Editing a minibinder against an RloB domain-containing protein

The target was an RloB domain-containing protein from Candidatus Methanarcanum hacksteinii.

Target sequence: MAIVADVDEHTADEVRETMRVCVKEHIEFYVSNIDFEVWLLMHFEDMTKWIERDDLIERLSNHLRRPYEKGASIVADDDMIDNAVRRGMKDIHVVENAVGRCLLGDRSRTTVHLLVNRLSDYA

Starting binder sequence: GKVSFSKEELEEFVKLALKIMRSSKKYFVALPLEPNAILLDYDKKKKILSAHIIKRGKGIKYVGFKIKVKDEKDLEKKIKKLAEKSIKEINR

This is the structural model for those sequences.
């Protein structure tokens, strides 16, 4: 089992505390700053700076050519997934210190590509 | 091959989901069912339980489901219902 956390308005200490509990309970922990939509947007474009929540939604809507709503169904082909994973791996390539890098707040970041890689390696 | 979970796995997932969803944290509770995954979150204000499915095939299909939750007593039942619906989608 896993927790996939949005940093959102949580403090760095709150997120680190959740991570410590997850490690103790043998629960996987993944995080996106500011939220999961960072991972979704990485299917379409590079993530090199901080992008505000409303701007994430606007950019996603433009790529999808329809309004993005949380929980919308999205199809990513193999090339889109490879690009998203590649973009994530260039920034965070190991689980070690991965959460700390997301908590810096200097740019939009995610570790969800590590979850997706782990799921894909099983297949 | 068909993806499934044991009763024990479902019960453990539901317990973790309830614990997180009753907290103030905006986290997804995820059940990896390799090569797929089911992510659940709950909007307490709107009383909307959402599933976000990572469905692996040719690429990934991110599939979303939403269900209205009547009250806190209804939450556990709706988590089970949405988890089962998500498994059916993965196996489709």
């Amino acid at each position: 089992m896993a927790i996939v956390a949005d940093v959102d308005e949580h403090t760095a200490d709150e997120v680190r505390e959740t991570m410590r509990v997850c490690v103790k309970e043998h629960i996987e922990f993944y995080v996106s700053n500011i939220d999961f939509e960072v991972w979704l947007l990485m299917h379409f474009e590079d993530m090199t700076k901080w992008i505000e929540r409303d701007d994430l939604i606007e950019r996603l809507s433009n790529h999808l050519r329809r309004p993005y709503e949380k929980g919308a169904s999205i199809v990513a082909d193999d090339d889109m997934i490879d690009n998203a994973v590649r973009r994530g791996m260039k920034d965070i390539h190991v689980v070690e210190n991965a959460v700390g890098r997301c908590l810096l707040g200097d740019r939009s970041r995610t570790t969800v590509h590590l979850l997706v890689n782990r799921l894909s390696d099983y297949a | 091959g068909k993806v499934s979970f044991s009763k024990e796995e479902l019960e453990e997932f539901v317990k973790l989901a309830l614990k997180i969803m009753r907290s103030s944290k905006k986290y997804f509770v995820a059940l990896p069912l390799e090569p797929n995954a089911i992510l659940l979150d709950y909007d307490k204000k709107k009383k909307i339980l959402s599933a976000h499915i990572i469905k692996r095939g040719k690429g990934i299909k991110y599939v979303g489901f939403k269900i209205k939750v009547k009250d806190e007593k209804d939450l556990e039942k709706k988590i089970k219902k949405l988890a089962e619906k998500s498994i059916k989608e993965i196996n489709r």

Every structure and every change in binding described here was computed, and none was measured in the laboratory.

The first variant took the starting binder as its template and changed leucine 16 to isoleucine, phenylalanine 28 to tyrosine and glycine 59 to tyrosine. Predicted binding was much weaker. In the binder's first helix, Leu16 had rested against the target's Met1, Ile3 and Ile27, whereas Ile16 reached only Met1. Tyr28, in the first strand, stayed against target Val4 and Phe36 and formed a hydrogen bond with Lys70. Loop residue Tyr59 met target Val75 and Asp77 but lacked the glycine's backbone hydrogen bond to Asp78. No single edit could be blamed, and none was carried forward.

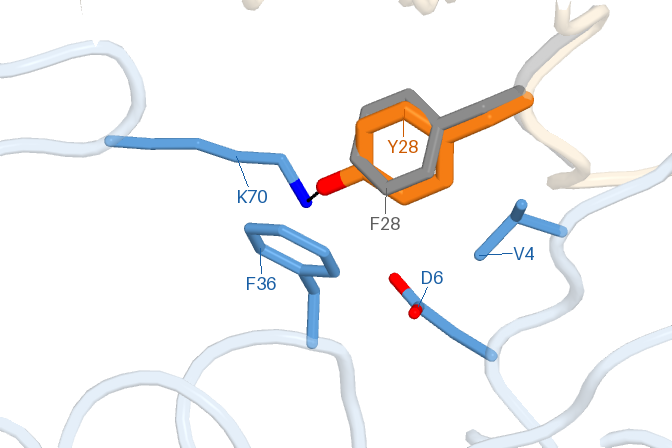
Phenylalanine 28 to tyrosine, with the old side chain in gray, the new one in orange and target Val4, Asp6, Phe36 and Lys70 in blue. Dashes in these pictures mark polar contacts in a single prediction; the text goes by what most predictions agree on, which may be fewer bonds.

The next variant changed alanine 30 to aspartate in the binder's first strand, an edit predicted to be highly deleterious. Ala30 had lain against target Ala2 and paired with it through a backbone hydrogen bond. The variant could not be placed reliably on the target, so its contacts were unknown. A charged group was probably hard to accommodate where a small methyl group had sat between the two proteins. The template kept alanine.

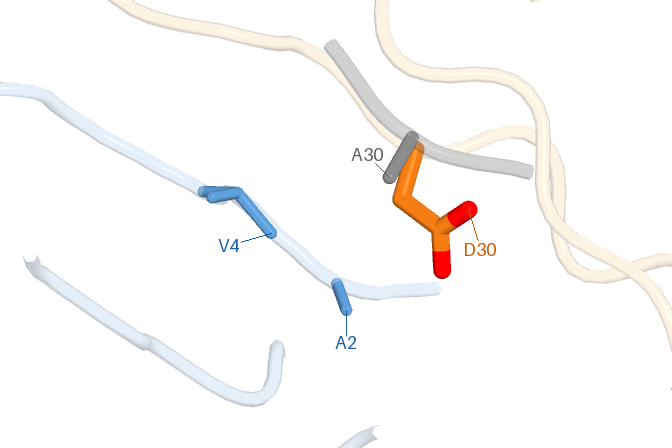
Alanine 30 to aspartate, beside target Ala2 and Val4.

When isoleucine 60 was changed to glutamine in the binder's fourth strand, computed binding went down. Ile60 had paired with the backbone of target Ala76 and leaned against Ile81, but Gln60 held no stable contact. Other contacts shifted, and even a new salt bridge from binder Arg56 to target Asp82 did not compensate. This suggested that the surface around target Ile81 suited a hydrophobic partner better than a polar amide, and isoleucine stayed.

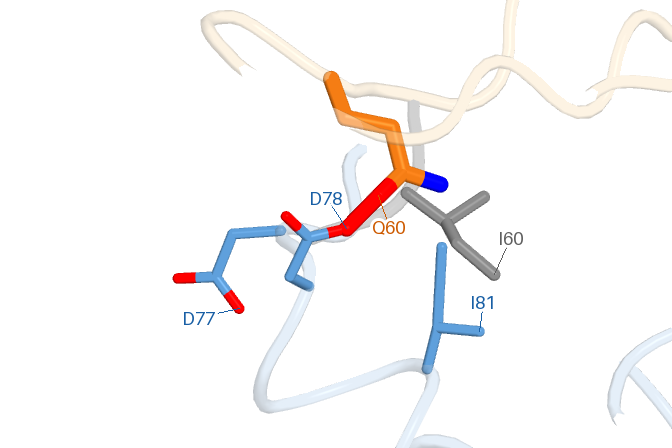
Isoleucine 60 to glutamine near target Asp77, Asp78 and Ile81, with the old binder laid onto the new pose.

Phenylalanine 13 to methionine, tyrosine 27 to leucine and aspartate 41 to tyrosine came together, and were predicted to impair binding severely. Met13 preserved the helix's contact with target Met1. In the first strand, Leu27 still met target Ile3 and Ala5 but lost the tyrosine's contact with His10 and its hydrogen bond to Thr18. Second-strand Asp41 had only grazed target Lys70, and Tyr41 found no lasting partner. Losing the ring and hydroxyl at position 27 was a plausible cause, though it was not tested alone. The template was unchanged.

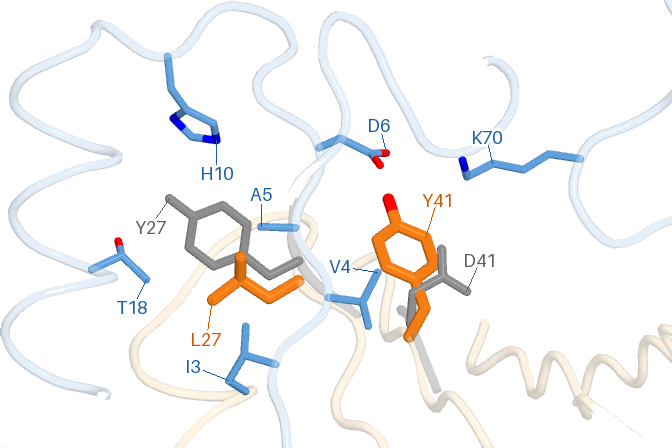
Tyrosine 27 to leucine and aspartate 41 to tyrosine, with target Ile3, Ala5, His10, Thr18 and Lys70.

Another variant combined proline 32 to isoleucine, glutamate 34 to lysine and proline 35 to alanine. Predicted binding was stronger. In the first strand, position 32 left target Met1 for Leu115 and Arg118 on a target helix. In the following loop, Lys34 stayed against target Tyr122, giving up the glutamate's salt bridge to Arg118 and its contact with Leu119. Ala35 settled against target Tyr122 and Ala123, where proline had made only glancing contact. A closer fit along this helix may have outweighed the lost salt bridge, although the contributions could not be separated. All three edits entered the template.

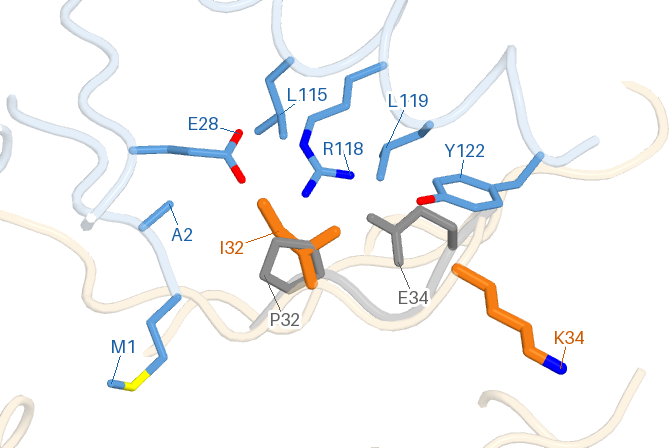
Proline 32 to isoleucine and glutamate 34 to lysine, with target Met1, Leu115, Arg118, Leu119 and Tyr122.

On this template, lysine 25 to glycine, phenylalanine 28 to tyrosine and aspartate 41 to serine were tried together, and computed binding went down. Gly25 lost the lysine's contact with target His10, and neighbouring binder Lys26 lost its backbone hydrogen bond to the same histidine. Ser41 could not replace the salt bridge that Asp41 made with target Lys70 in this template, and Tyr28 engaged only target Val4. The hold on both His10 and Lys70 therefore appeared looser, and the variant was set aside.

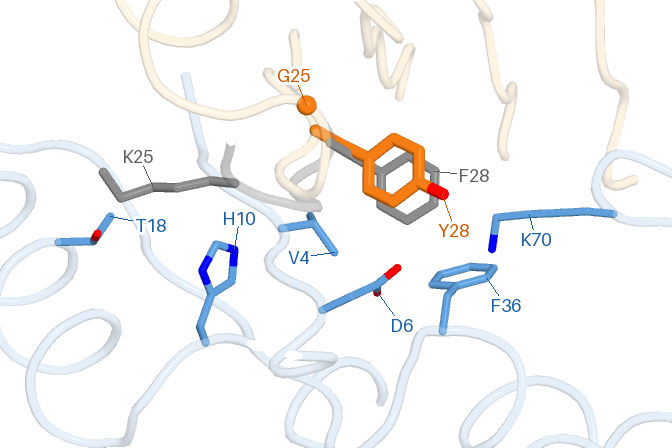
Phenylalanine 28 to tyrosine and lysine 25 to glycine, with target Val4, His10, Phe36 and Lys70.

Changing phenylalanine 13 to serine, valine 29 to tryptophan and valine 63 to glutamine made predicted binding far weaker. The small Ser13 scarcely reached target Met1. First-strand Val29 had touched target Ile3, whereas Trp29 lay against Ala5 and Asp6, and position 63 in the fourth strand only brushed target Ser73 either way. The binder shifted, and its Lys26 lost a backbone pairing with target Asp6. Removing bulk from the helix while adding it to the strand may have disturbed the fit. None of these edits was kept.

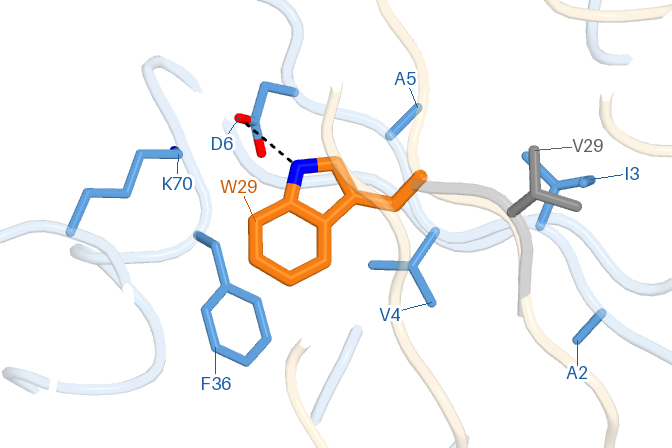
Valine 29 to tryptophan, with target Ile3, Val4, Ala5 and Asp6.

Phenylalanine 28 to tyrosine was then made alone, and was predicted to be beneficial. Both rings lay against target Val4, Phe36 and Lys70, with the same backbone pairing to Val4, so the contacts did not explain the gain. The hydroxyl may have suited the polar surroundings of the lysine. Tyr28 joined the template. The result also implied that the earlier combination with Gly25 and Ser41 had suffered from one or both of those companions, showing how a group of edits can conceal a useful one.

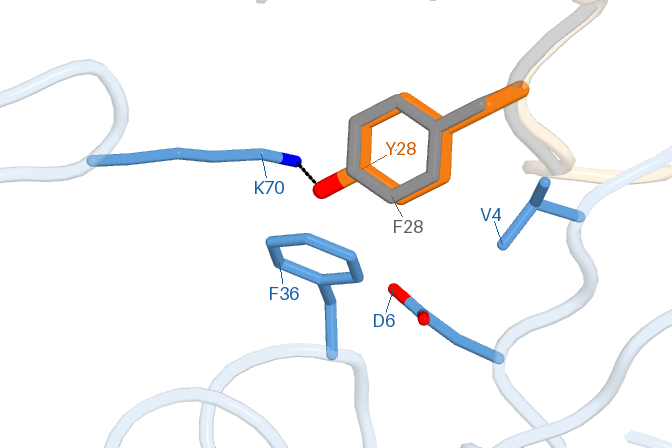
Phenylalanine 28 to tyrosine, among target Val4, Asp6, Phe36 and Lys70.

Lysine 34 to glycine, in the loop after the binder's first strand, was predicted to impair binding. Lys34 had rested against target Tyr122, while Gly34 only skimmed Tyr122 and Leu119. Binder Arg56 and Ile60 also lost touch with target Leu119 and Val116, respectively. The lysine's hydrocarbon stem probably gave the aromatic ring a surface to lie against, and glycine may also have made the loop more flexible. Lys34 was retained.

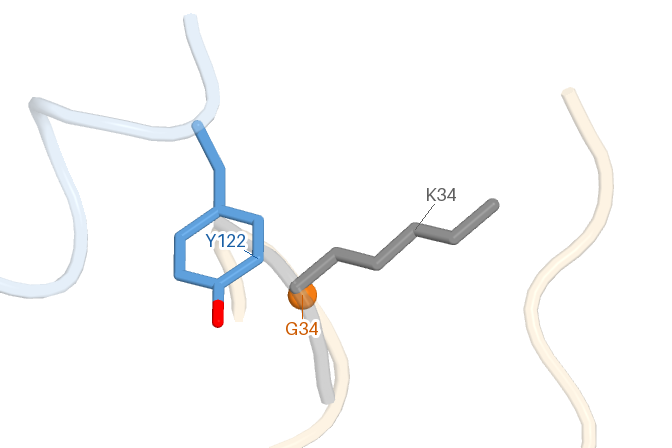
Lysine 34 to glycine, beside target Tyr122.

With tyrosine 28 changed to arginine, predicted binding was weaker. Arg28 kept the backbone pairing and the contacts with target Val4 and Phe36, and added a salt bridge to Asp6. However, it also brought a positive charge close to target Lys70, against which the ring had rested. Repulsion and the loss of the ring probably cost more than the salt bridge returned, and the template kept tyrosine.

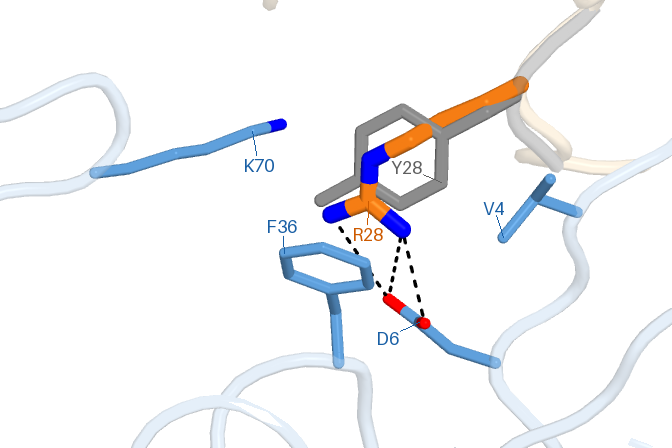
Tyrosine 28 to arginine, among target Val4, Asp6, Phe36 and Lys70.

The next variant carried phenylalanine 13 to lysine, leucine 16 to tyrosine and lysine 66 to leucine. Computed binding went down sharply. Lys13 hardly touched target Met1, and Tyr16 met Met1 without the leucine's contacts with Ile3 and Ile27. In the fourth strand, Leu66 exchanged a faint contact with target Lys70 for a closer one with Gly71. The binder shifted, separating its Tyr28 from target Lys70. The hydrophobic patch facing the binder's helix may have tolerated charge and extra bulk poorly, but no edit was isolated. The template stayed as it was.

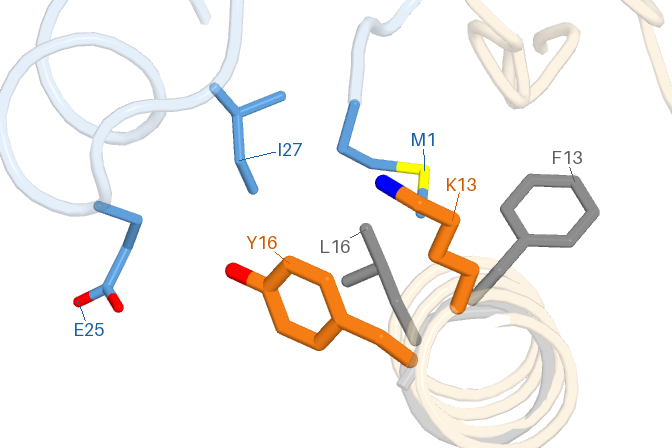
Leucine 16 to tyrosine and phenylalanine 13 to lysine near target Met1, Glu25 and Ile27, with the old binder laid onto the new pose.

Tyrosine 28 to leucine, alanine 35 to isoleucine and histidine 52 to glutamine were together predicted to be strongly deleterious. Leu28 held on to target Val4 but lost Phe36 and Lys70. Ile35 stayed against target Tyr122 and traded Ala123 for Leu119. In the third strand, His52 had flanked target Lys70, whereas Gln52 hydrogen-bonded to the backbone of Ala72. The salt bridges from binder Asp41 to target Lys70 and from binder Arg56 to target Asp78 also disappeared. Stripping Lys70 of its partners was one possible explanation, and the edits were dropped.

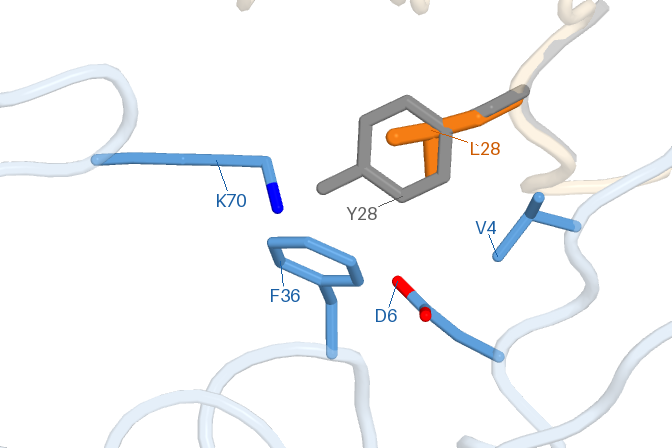
Tyrosine 28 to leucine, among target Val4, Asp6, Phe36 and Lys70.

When isoleucine 32 was changed to arginine in the binder's first strand, computed binding went up. In this template Ile32 had touched only target Leu115. The longer Arg32 extended across Leu115, Arg118 and Leu119 and formed a salt bridge with target Glu28, while binder Arg56 gained a contact with target Ile81. The broader contact and the new charge pair apparently outweighed the nearby positive charge of target Arg118. This variant became the template.

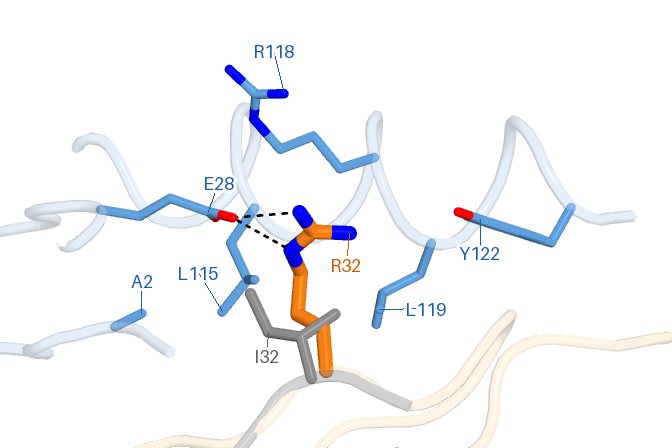
Isoleucine 32 to arginine, with target Glu28, Leu115, Arg118 and Leu119.

Tyrosine 28 to asparagine gave weaker predicted binding. Asn28 added a hydrogen bond to the backbone of target Val4 but no longer reached Phe36 or Lys70. Nearby, binder Lys26 lost its hold on target Asp6 and Asp8, and binder Tyr27 gained a contact with target His10 but lost its hydrogen bond to Thr18. Like the arginine result, this suggested that an aromatic ring was worth more here than an extra polar bond. Tyr28 remained.

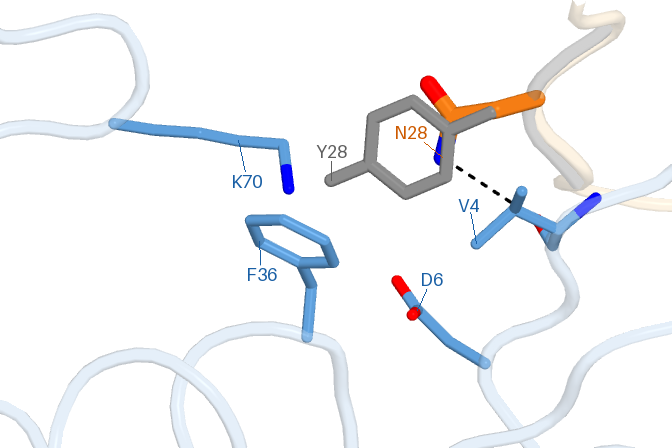
Tyrosine 28 to asparagine, among target Val4, Asp6, Phe36 and Lys70.

In the binder's third strand, arginine 56 to asparagine was predicted to be deleterious. Arg56 had formed a salt bridge with target Asp78 and a hydrogen bond with Ser120 while lying against Ile81 and Leu119. Asn56 made only faint contact with target Leu119, Ser120 and Ala123, and binder Ile60 lost touch with target Val116. The short, neutral side chain seemed unable to span the two target helices, and arginine was kept.

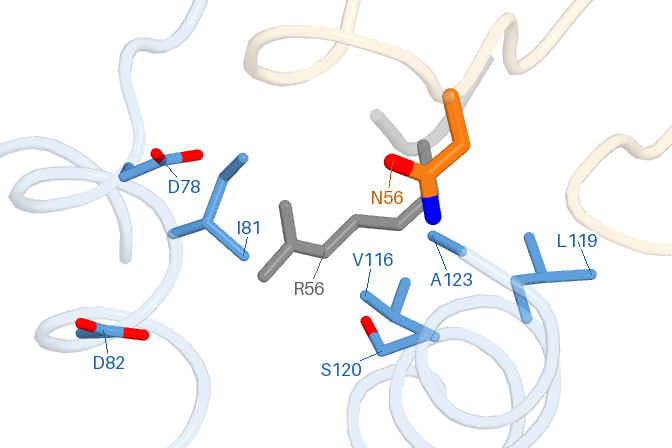
Arginine 56 to asparagine, with target Asp78, Ile81, Leu119 and Ser120.

Lysine 58 to arginine, in the adjoining binder loop, was predicted to be neutral. Either side chain only brushed target Asp78, so exchanging one positive group for another at the edge of the interface probably altered little. The template retained lysine.

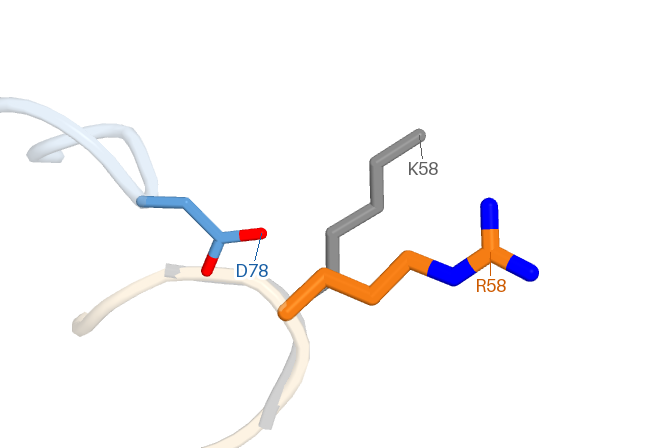
Lysine 58 to arginine, beside target Asp78.

Aspartate 71 to serine, in another binder loop, left computed binding about the same. Neither residue made a lasting contact with the target, which fitted the lack of effect. The edit was not carried forward.

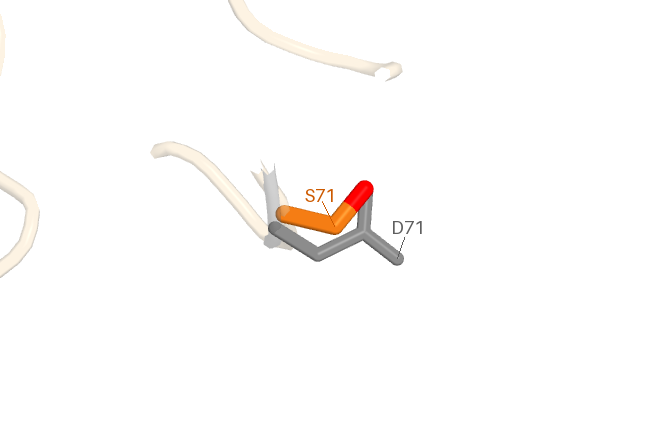
Aspartate 71 to serine, with no target residue close enough to be drawn.

The best design overall was the template that arose from isoleucine 32 to arginine, and its predicted binding was far stronger than that of the starting binder, with a confidently modelled interface. Its net edits were phenylalanine 28 to tyrosine, proline 32 to arginine, glutamate 34 to lysine and proline 35 to alanine.

Final binder sequence: GKVSFSKEELEEFVKLALKIMRSSKKYYVALRLKANAILLDYDKKKKILSAHIIKRGKGIKYVGFKIKVKDEKDLEKKIKKLAEKSIKEINR

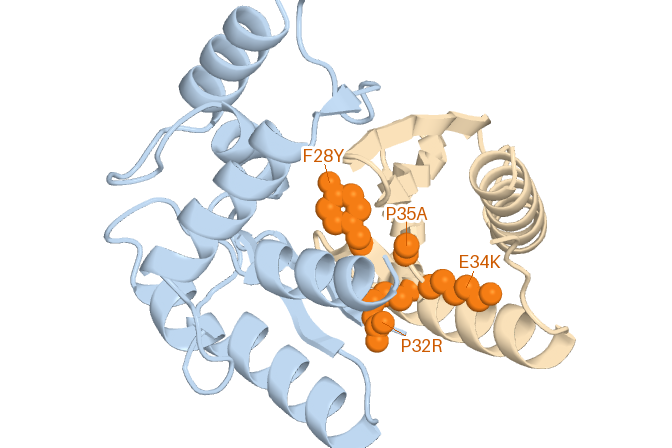
The whole final complex, with the target in pale blue, the binder in pale orange and the side chains that differ from the start as orange spheres.

The predictions favored a binder whose first strand paired with the target backbone at Ala2, Val4 and Asp6. Along that strand they preferred a small alanine at position 30 and an aromatic ring at 28, with tyrosine the best of those tried against target Val4, Phe36 and Lys70. They also favored arginines at binder positions 32 and 56, long enough to cover the surface around target Leu119 while reaching Glu28 and Asp78, respectively. Binder position 60 suited a hydrophobic side chain against target Ile81 and Val116, and position 34 a side chain able to lie against target Tyr122.

Evidence for keeping binder Phe13 and Leu16 on the patch around target Met1, binder Lys25 and Tyr27 near target His10 and Thr18, and binder Asp41 and His52 beside target Lys70 was less direct, because these were edited only in groups. Binder Tyr62, which hydrogen-bonded to target Trp39 and His43 and paired with the backbone of Ile74, was never varied. On the binder, the predictions argued against aspartate at 30, a polar amide at 60, shortened side chains at 34 and 56, and giving up the ring at 28, even in exchange for a new salt bridge or hydrogen bond.